Q: Which surface of malonate decarboxylase acyl carrier protein does this nanobody cover?

The target is MESFLFTHPATKSIDRPAHVGVVGSGDLEIILEPNDQATVEVSIRTHVTGHKATWEAVIKRFFEQHDIAANVKINDFGATPGMVAMRLAQAVEVSSYD

The starting binder is EVQLVESGGGLVQAGGSLRLSCAASGFTVSDSDMGWYRQAPGKQRVVVASISDDGIIKYPDSVKGRFTISRDNAKNTVYLQMNSLKPEDTAVYYCAKFGWAGPSAQHWGQGTQVTVSS

Predicted starting complex, target first:
């Protein structure tokens, strides 16, 4: 198991908390909570080691394209980069009113 | 050891300009996402400019067109040019480092005061 912490500046709050995904092989769980720090803070726990550079690229790319201020907790059970991006997009959508 | 030292704050009349500097040590500014934040008395700290390691720059609407973030990699320094200053820009301005880290992913300077008189 590996853990990573990423931060990125953000200007927009989320409207409500979000909880998406499942604990299962090839998937991940994501929890978004609002914060008042003008920052996205991403805490990652993964059961698959040796992919730090891949995590860095996927997470940085996503939050450069999605301006949200939130605390994000990721519990990964071996998701592909595409699944990570899809679940993150789902979480952001759920965190918004309409 | 990461250190960020802000300078260039002061008292300025509304409509005036200031240039803030953030001298960094212990890391290379071009390898990190960097930002300027401000905190007015009794208010939350908010971002006023950011620059990614790839050079992507963002501003909130409240300062867009008036503030410009830049960096000088040879001096390992980040700048904030503030033009058309308004009394509501009065705050302590902080330089911040972002990205991936061990125990702490974020580092702050000690801040520089900017006061804009009407």
């Amino acid at each position: 198991m590996e853990s990573f912490l990423f931060t990125h500046p953000a200007t927009k709050s989320i409207d409500r908390p979000a909880h998406v995904g499942v604990v299962g092989s090839g998937d991940l769980e994501i929890i978004l909570e609002p914060n008042d720090q003008a920052t996205v803070e991403v805490s990652i726990r993964t059961h698959v080691t040796g992919h730090k550079a891949t995590w860095e690229a996927v997470i940085k790319r996503f939050f450069e394209q999605h301006d949200i201020a939130a605390n994000v907790k990721i519990n990964d059970f071996g998701a592909t980069p595409g699944m990570v991006a899809m679940r993150l997009a789902q979480a952001v959508e759920v965190s918004s009113y309409d | 050891e990461v250190q960020l030292v802000e300078s260039g704050g002061g008292l300025v009349q509304a409509g005036g300009s200031l240039r803030l500097s953030c001298a960094a040590s212990g890391f290379t500014v071009s390898d990190s996402d960097m930002g300027w934040y401000r905190q007015a008395p009794g208010k939350q700290r908010v971002v006023v400019a950011s620059i990614s390691d790839d050079g992507i720059i963002k501003y909130p609407d409240s300062v867009k067109g008036r503030f410009t973030i830049s960096r000088d990699n040879a001096k390992n320094t980040v700048y904030l040019q503030m033009n058309s200053l308004k009394p509501e820009d009065t705050a302590v301005y902080y330089c911040a480092k972002f990205g991936w880290a061990g125990p702490s992913a974020q580092h702050w300077g000690q801040g520089t005061q900017v006061t804009v008189s009407s």

A: It covers the target's N-terminal strand, an adjacent helix and nearby loops. CDR3 lies along the strand, CDR2 faces Lys60 and Glu64 on the target's helix, and CDR1 and the framework add contacts. Numbering runs sequentially along each chain, without an antibody scheme. All structures and binding outcomes here are computed predictions, not experimental measurements.

Q: What would you anticipate from I56L, F98E, A105I and Q106M together?

A: A predicted decline, so the starting design remains the incumbent, the best so far. In CDR3, Phe98 rests against the target's Thr7, His8, Pro9 and Thr39, and Ala105 against its Leu5 and Thr7. The variant cannot be placed reliably. Swapping a packed ring for a charge is a plausible cause, but four mutations share the blame.

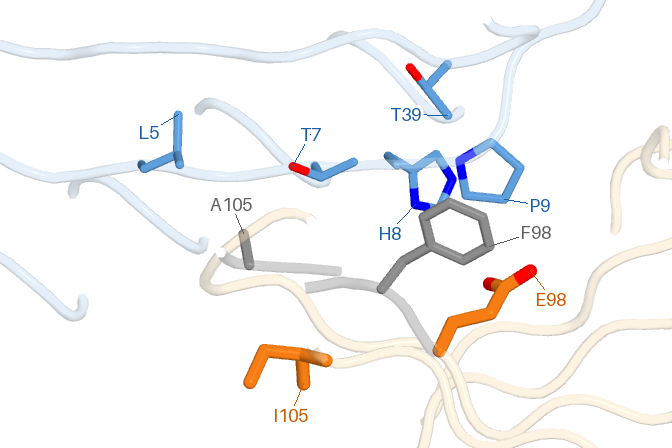
F98E and A105I near target Leu5, Thr7, His8 and Pro9, with old side chains gray, new ones orange and target residues blue. Throughout, dashed lines are the polar contacts of just the one model drawn; some don't hold up in repeat predictions, and the text doesn't count them.

Q: Is D54F an upgrade over the incumbent?

A: No, it's predicted to be a sideways move. It removes a CDR2 negative charge near the target's Glu64, but the ring only grazes that residue, and framework Tyr37 loses its hydrogen bond to target Thr39.

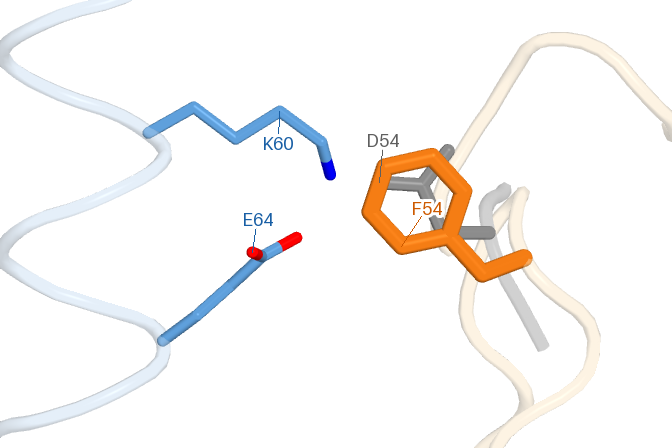
D54F beside target Lys60 and Glu64.

Q: Does the G99D variant bind more tightly?

A: No, predicted binding is weaker. Gly99 in CDR3 pairs backbone to backbone with target Thr7, and with aspartate no dependable binding arrangement emerges. Such a close approach may leave no room for a side chain.

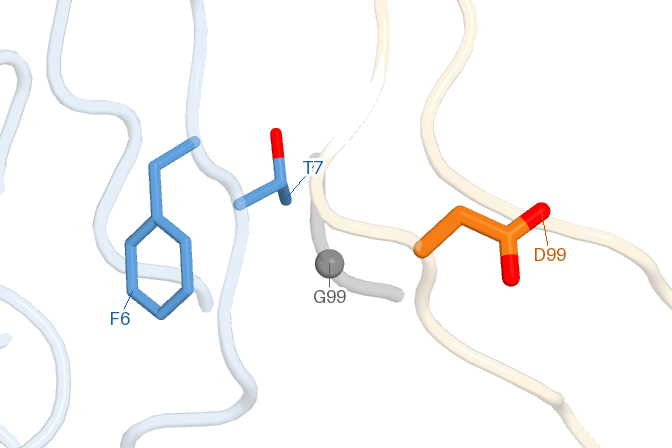
G99D beside target Phe6 and Thr7.

Q: What would you expect from F98L?

A: A decline in modelled binding. Leucine keeps this CDR3 position hydrophobic, yet the binder's placement becomes uncertain. Covering target Thr7, His8 and Pro9 seems to take phenylalanine's broad, flat face.

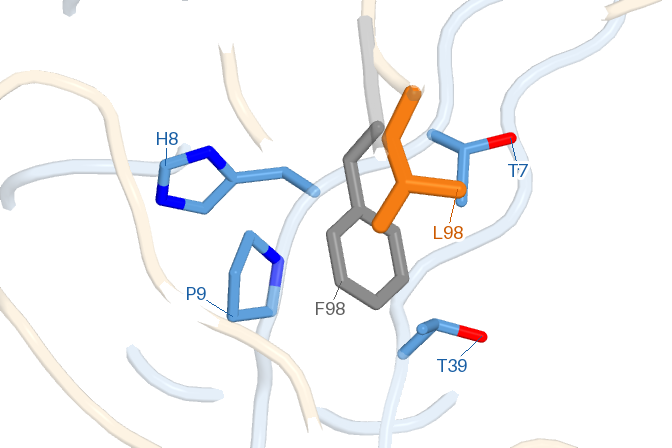
F98L beside target Thr7, His8, Pro9 and Thr39.

Q: Is combining S52Y, G99L, W100Y and A101N an upgrade?

A: No, it's a predicted downgrade. The binder's Trp100 nestles between strand and helix, touching target residues including Phe6, Trp55 and Ile59, whereas the variant has no trustworthy fit. Losing the binder's Gly99 could be enough, so this says little about tyrosine at 100.

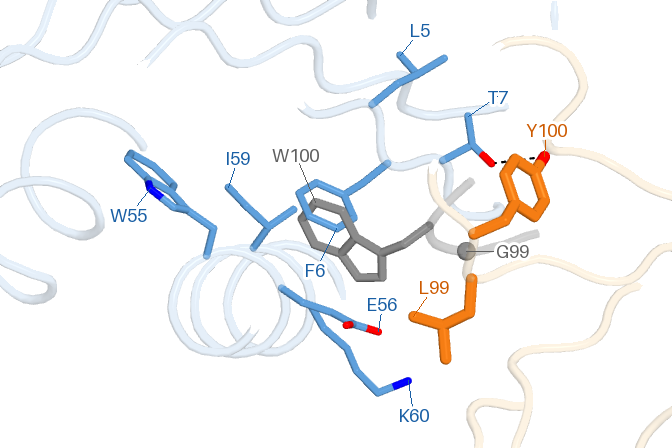
W100Y and G99L near target Phe6, Thr7, Trp55 and Ile59.

Q: Does D54Y tighten binding?

A: No, computed binding is essentially unchanged. The binder trades a like-charge approach to target Glu64 for tyrosine packing against target Lys60. Rings can lie comfortably along lysine's carbon chain, but the mutation isn't adopted here.

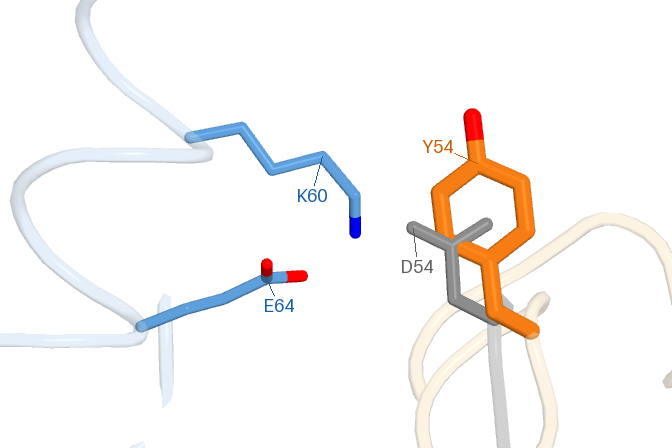
D54Y beside target Lys60 and Glu64.

Q: If you tried S52K, what would you anticipate?

A: Essentially no change in the prediction. The CDR2 serine only brushes target Glu64, while lysine forms a salt bridge with it. However, binder Asp33 loses its bonds to target His8 and Lys60, and binder Val47 leaves target Ala38, which may cancel the gain.

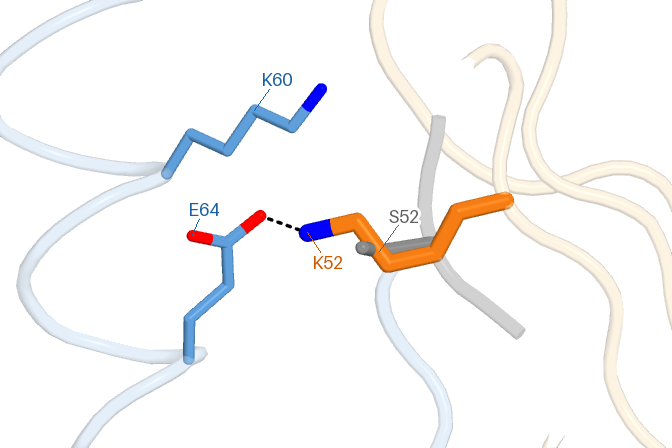
S52K beside target Lys60 and Glu64.

Q: Does F98P improve on the incumbent?

A: No, it's modelled as a downgrade, with no settled position on the target. Proline removes the aromatic ring covering target Thr7 through Pro9, and may also distort the backbone next to the binder's Gly99.

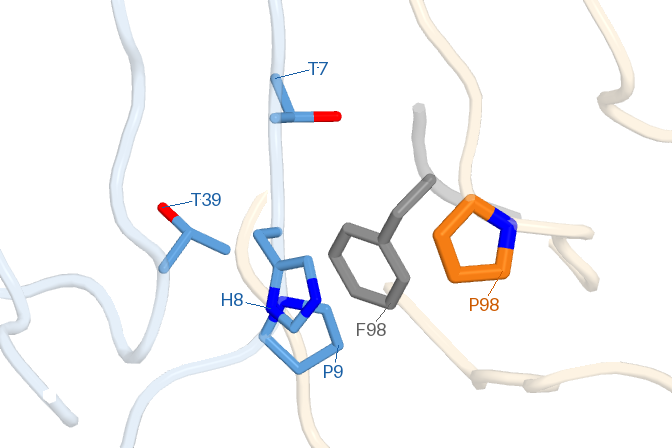
F98P beside target Thr7, His8, Pro9 and Thr39.

Q: Does a design with D53Y, D54L, K58F and G99H bind more tightly?

A: No, it's expected to bind more weakly. In the incumbent, Asp53 forms a salt bridge with target Lys60, and Lys58 bonds to the backbone of target Glu64. The variant's contacts are too uncertain to read. It also replaces binder Gly99, so the CDR2 mutations can't be judged separately.

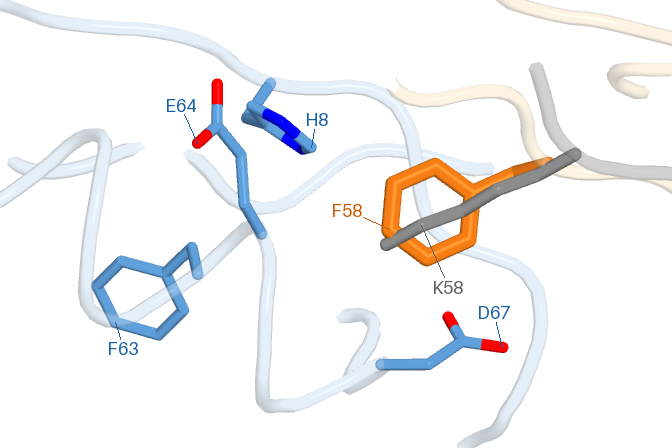
K58F near target His8, Phe63, Glu64 and Asp67.

Q: What outcome would you expect from D33Y, F98W, W100M and Q106Y?

A: A predicted decline, and no convincing complex. Both of CDR3's main packing rings change, as does CDR1's Asp33, which bonds to target His8 and Lys60. Any of these could matter, and none is isolated.

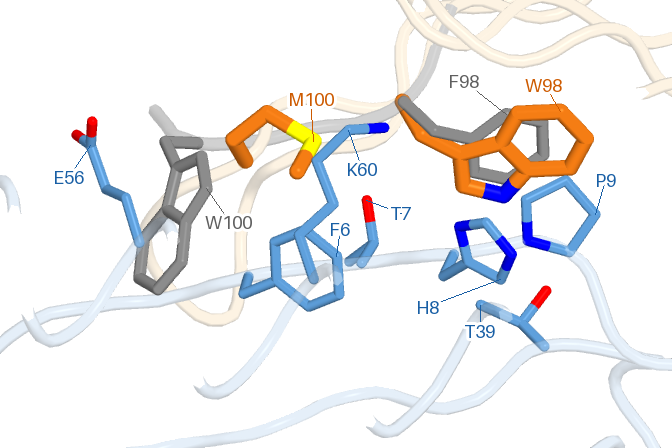
W100M and F98W, overlaid on the earlier design's pose, near target Phe6, His8, Pro9 and Glu56.

Q: Is A101S an upgrade?

A: Yes, it's a predicted upgrade and becomes the incumbent. Ala101 in CDR3 hardly reaches target Leu5, whereas serine makes a backbone-to-backbone hydrogen bond with it. Extending the pairing along the strand appears to outweigh losses elsewhere, including hydrogen bonds to target His8 and Thr39.

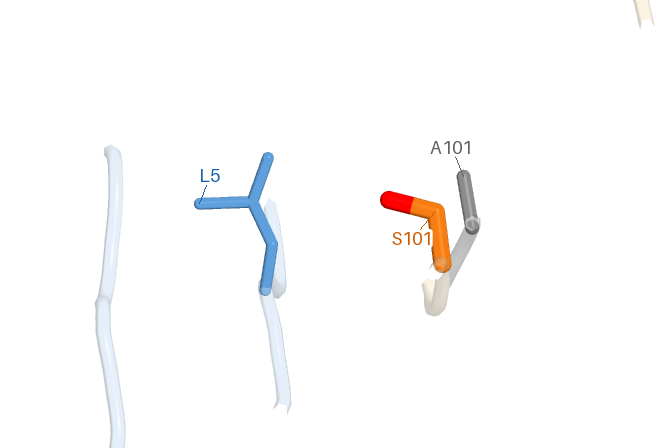
A101S beside target Leu5.

Q: Does adding D54Y, I56T, K58R and W100F make it bind more tightly?

A: Yes, predicted binding is tighter, and all four are carried forward. The three CDR2 positions have no steady contacts in the A101S design. Now Tyr54 leans on target Glu64 and Thr56 hydrogen bonds to it, while Arg58 bonds to the backbone of target Phe63 and Glu64 and lies against target Asp67. In CDR3, Phe100 fills much the same site as tryptophan, gaining target Lys52 and losing Ile59. The fuller hold on the helix may explain the gain, but no single mutation can claim it.

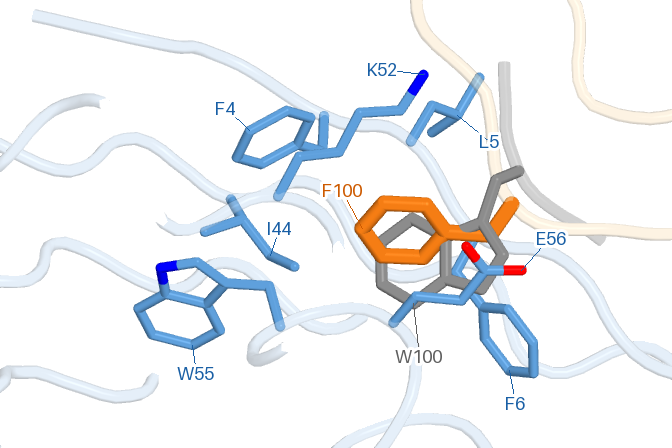
W100F among target Phe4, Phe6, Ile44, Lys52, Trp55 and Glu56.

Q: What would you anticipate from T56V?

A: A decline in computed binding. Valine has threonine's shape without its hydroxyl, and the hydrogen bond to target Glu64 disappears. Binder Ser52 also loses its bond to that glutamate, and binder Arg58 its bond to target Phe63, suggesting that the hydroxyl supports a small network.

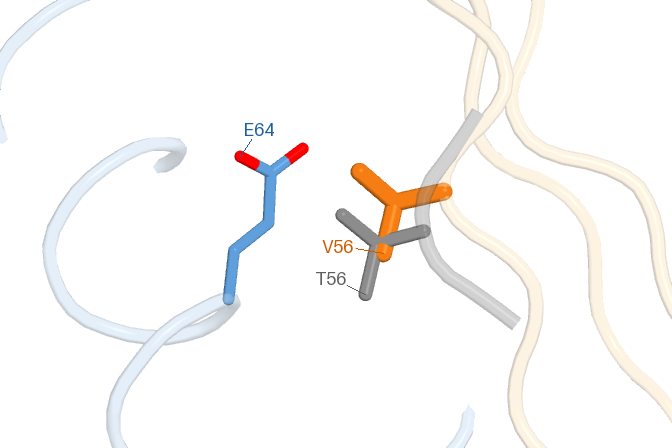
T56V beside target Glu64.

Q: Is D53S an upgrade over the incumbent?

A: Yes, it's modelled as an upgrade, and it is kept. CDR2's Asp53 forms a salt bridge with target Lys60, which serine scarcely touches. The contacts don't explain why giving it up helps.

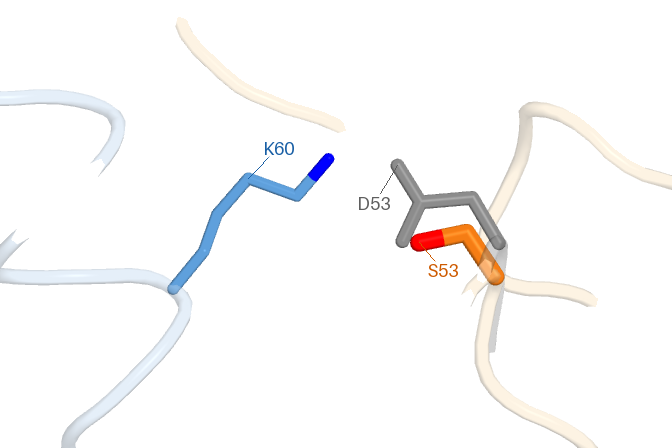
D53S beside target Lys60.

Q: Does the T56Y variant bind more tightly?

A: No, predicted binding is far weaker. Tyrosine presses against target Glu64 where threonine hydrogen bonds, and a new contact between binder Arg58 and target Thr11 doesn't compensate. Taken with valine, this suggests the position needs a hydroxyl close to the backbone.

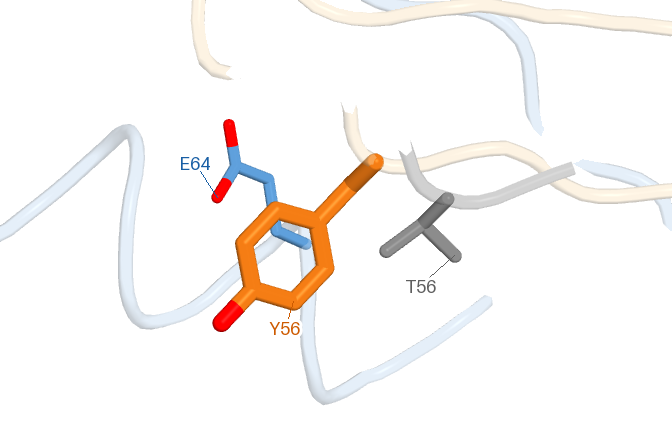
T56Y beside target Glu64.

Q: What would you expect from F98S, G99K, S101R and G102P together?

A: A large predicted decline. This CDR3 stretch supplies the ring over target His8 and Pro9 and the backbone bonds to target Thr7 and Leu5. Once it is rewritten, no credible docking remains, perhaps because packing and pairing are disrupted together.

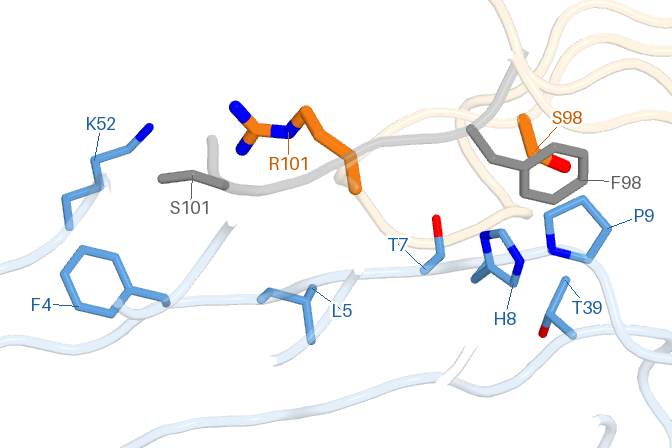
F98S and S101R near target Phe4, Leu5, Thr7, His8 and Pro9.

Q: Is P103K an upgrade?

A: Yes, by prediction, and it joins the incumbent. The CDR3 proline has no lasting target contact and lysine only skims target Leu5, but binder Phe100 gains contact with target Ile59. The benefit may be indirect, with a less constrained loop seating that ring better.

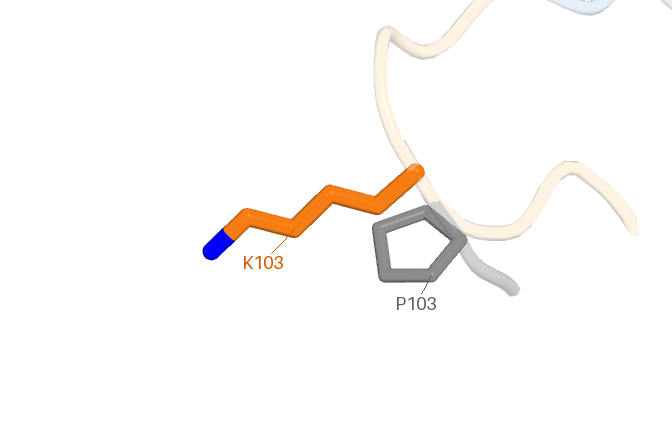
P103K, with no target residue close enough to be drawn.

Q: Does Y54Q give tighter binding?

A: No, modelled binding is essentially unchanged, so tyrosine stays. It lies against target Lys60 and Glu64, while glutamine just brushes Glu64, and binder Phe100 loses target Ile59. Neither that contact nor the tyrosine's packing seems decisive.

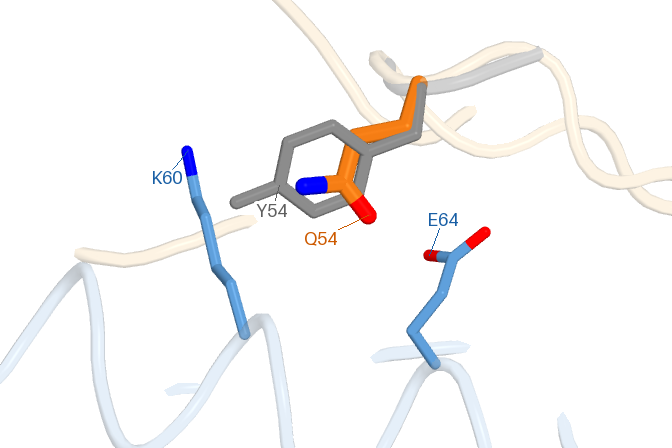
Y54Q beside target Lys60 and Glu64.

Q: If you tried A105N, what would you anticipate?

A: Essentially no predicted change, so alanine stays. This CDR3 residue already touches target Leu5, Phe6 and Thr7, and its backbone bonds to Thr7. Asparagine hydrogen bonds to Thr7 and the Leu5 backbone but drops Phe6, and binder Phe100 loses target Ile59. It looks like an even trade.

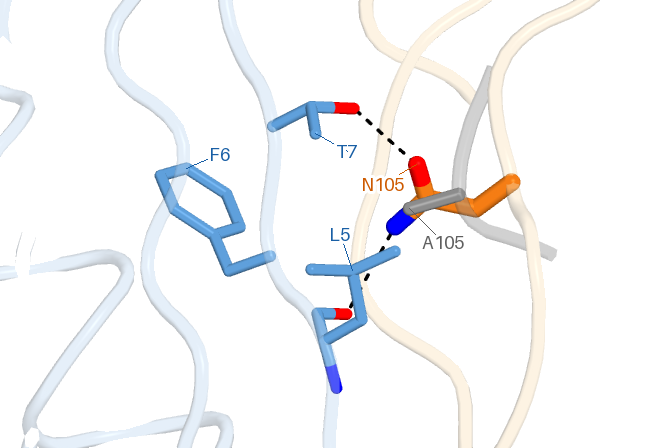
A105N beside target Leu5, Phe6 and Thr7.

Q: Which design comes out best overall?

A: The one carrying D53S, D54Y, I56T, K58R, W100F, A101S and P103K. It is predicted to bind far better than the start, with a confidently modelled interface.

Its sequence is EVQLVESGGGLVQAGGSLRLSCAASGFTVSDSDMGWYRQAPGKQRVVVASISSYGTIRYPDSVKGRFTISRDNAKNTVYLQMNSLKPEDTAVYYCAKFGFSGKSAQHWGQGTQVTVSS

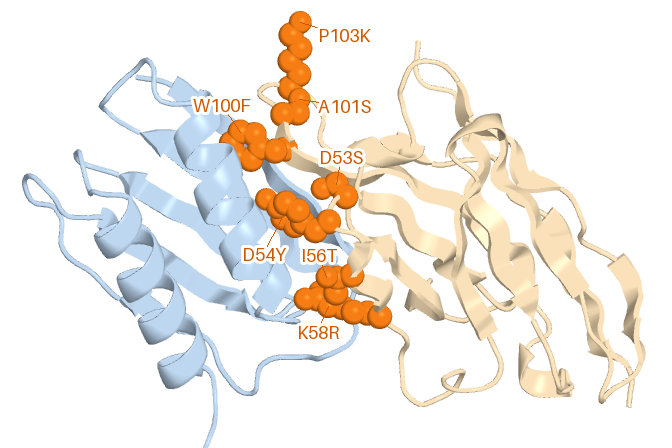
The final complex, with the target pale blue, the binder pale orange and side chains that differ from the start as orange spheres.

Q: What does this target want from a binder?

A: Along the target's strand, the predictions favor a CDR3 that pairs through its backbone, with Gly99 opposite target Thr7 and Ser101 opposite target Leu5. They favor binder Phe98 over target His8 and Pro9, and an aromatic ring at binder position 100 between strand and helix, though phenylalanine is never compared with tryptophan alone. Lysine is preferred to proline at 103, and 105 accepts alanine or asparagine.

At the helix, they favor hydrogen bond donors in CDR2: Ser52 and Thr56 for target Glu64, and Arg58 for the nearby backbone and a salt bridge to target Asp67. Binder position 53 does better with serine than aspartate, while 54 is tolerant. Around this core, binder Asp33 holds target His8, and framework Tyr37, Gln44 and Val47 cover the loops.

The predictions argue against replacing the binder's Phe98, adding a side chain at 99, or trading the small hydroxyl side chain at 56 for a hydrophobic or bulky one. They also discourage counting on a salt bridge alone, since adding one at binder position 52 brings no gain and the design that gives one up at 53 fares better.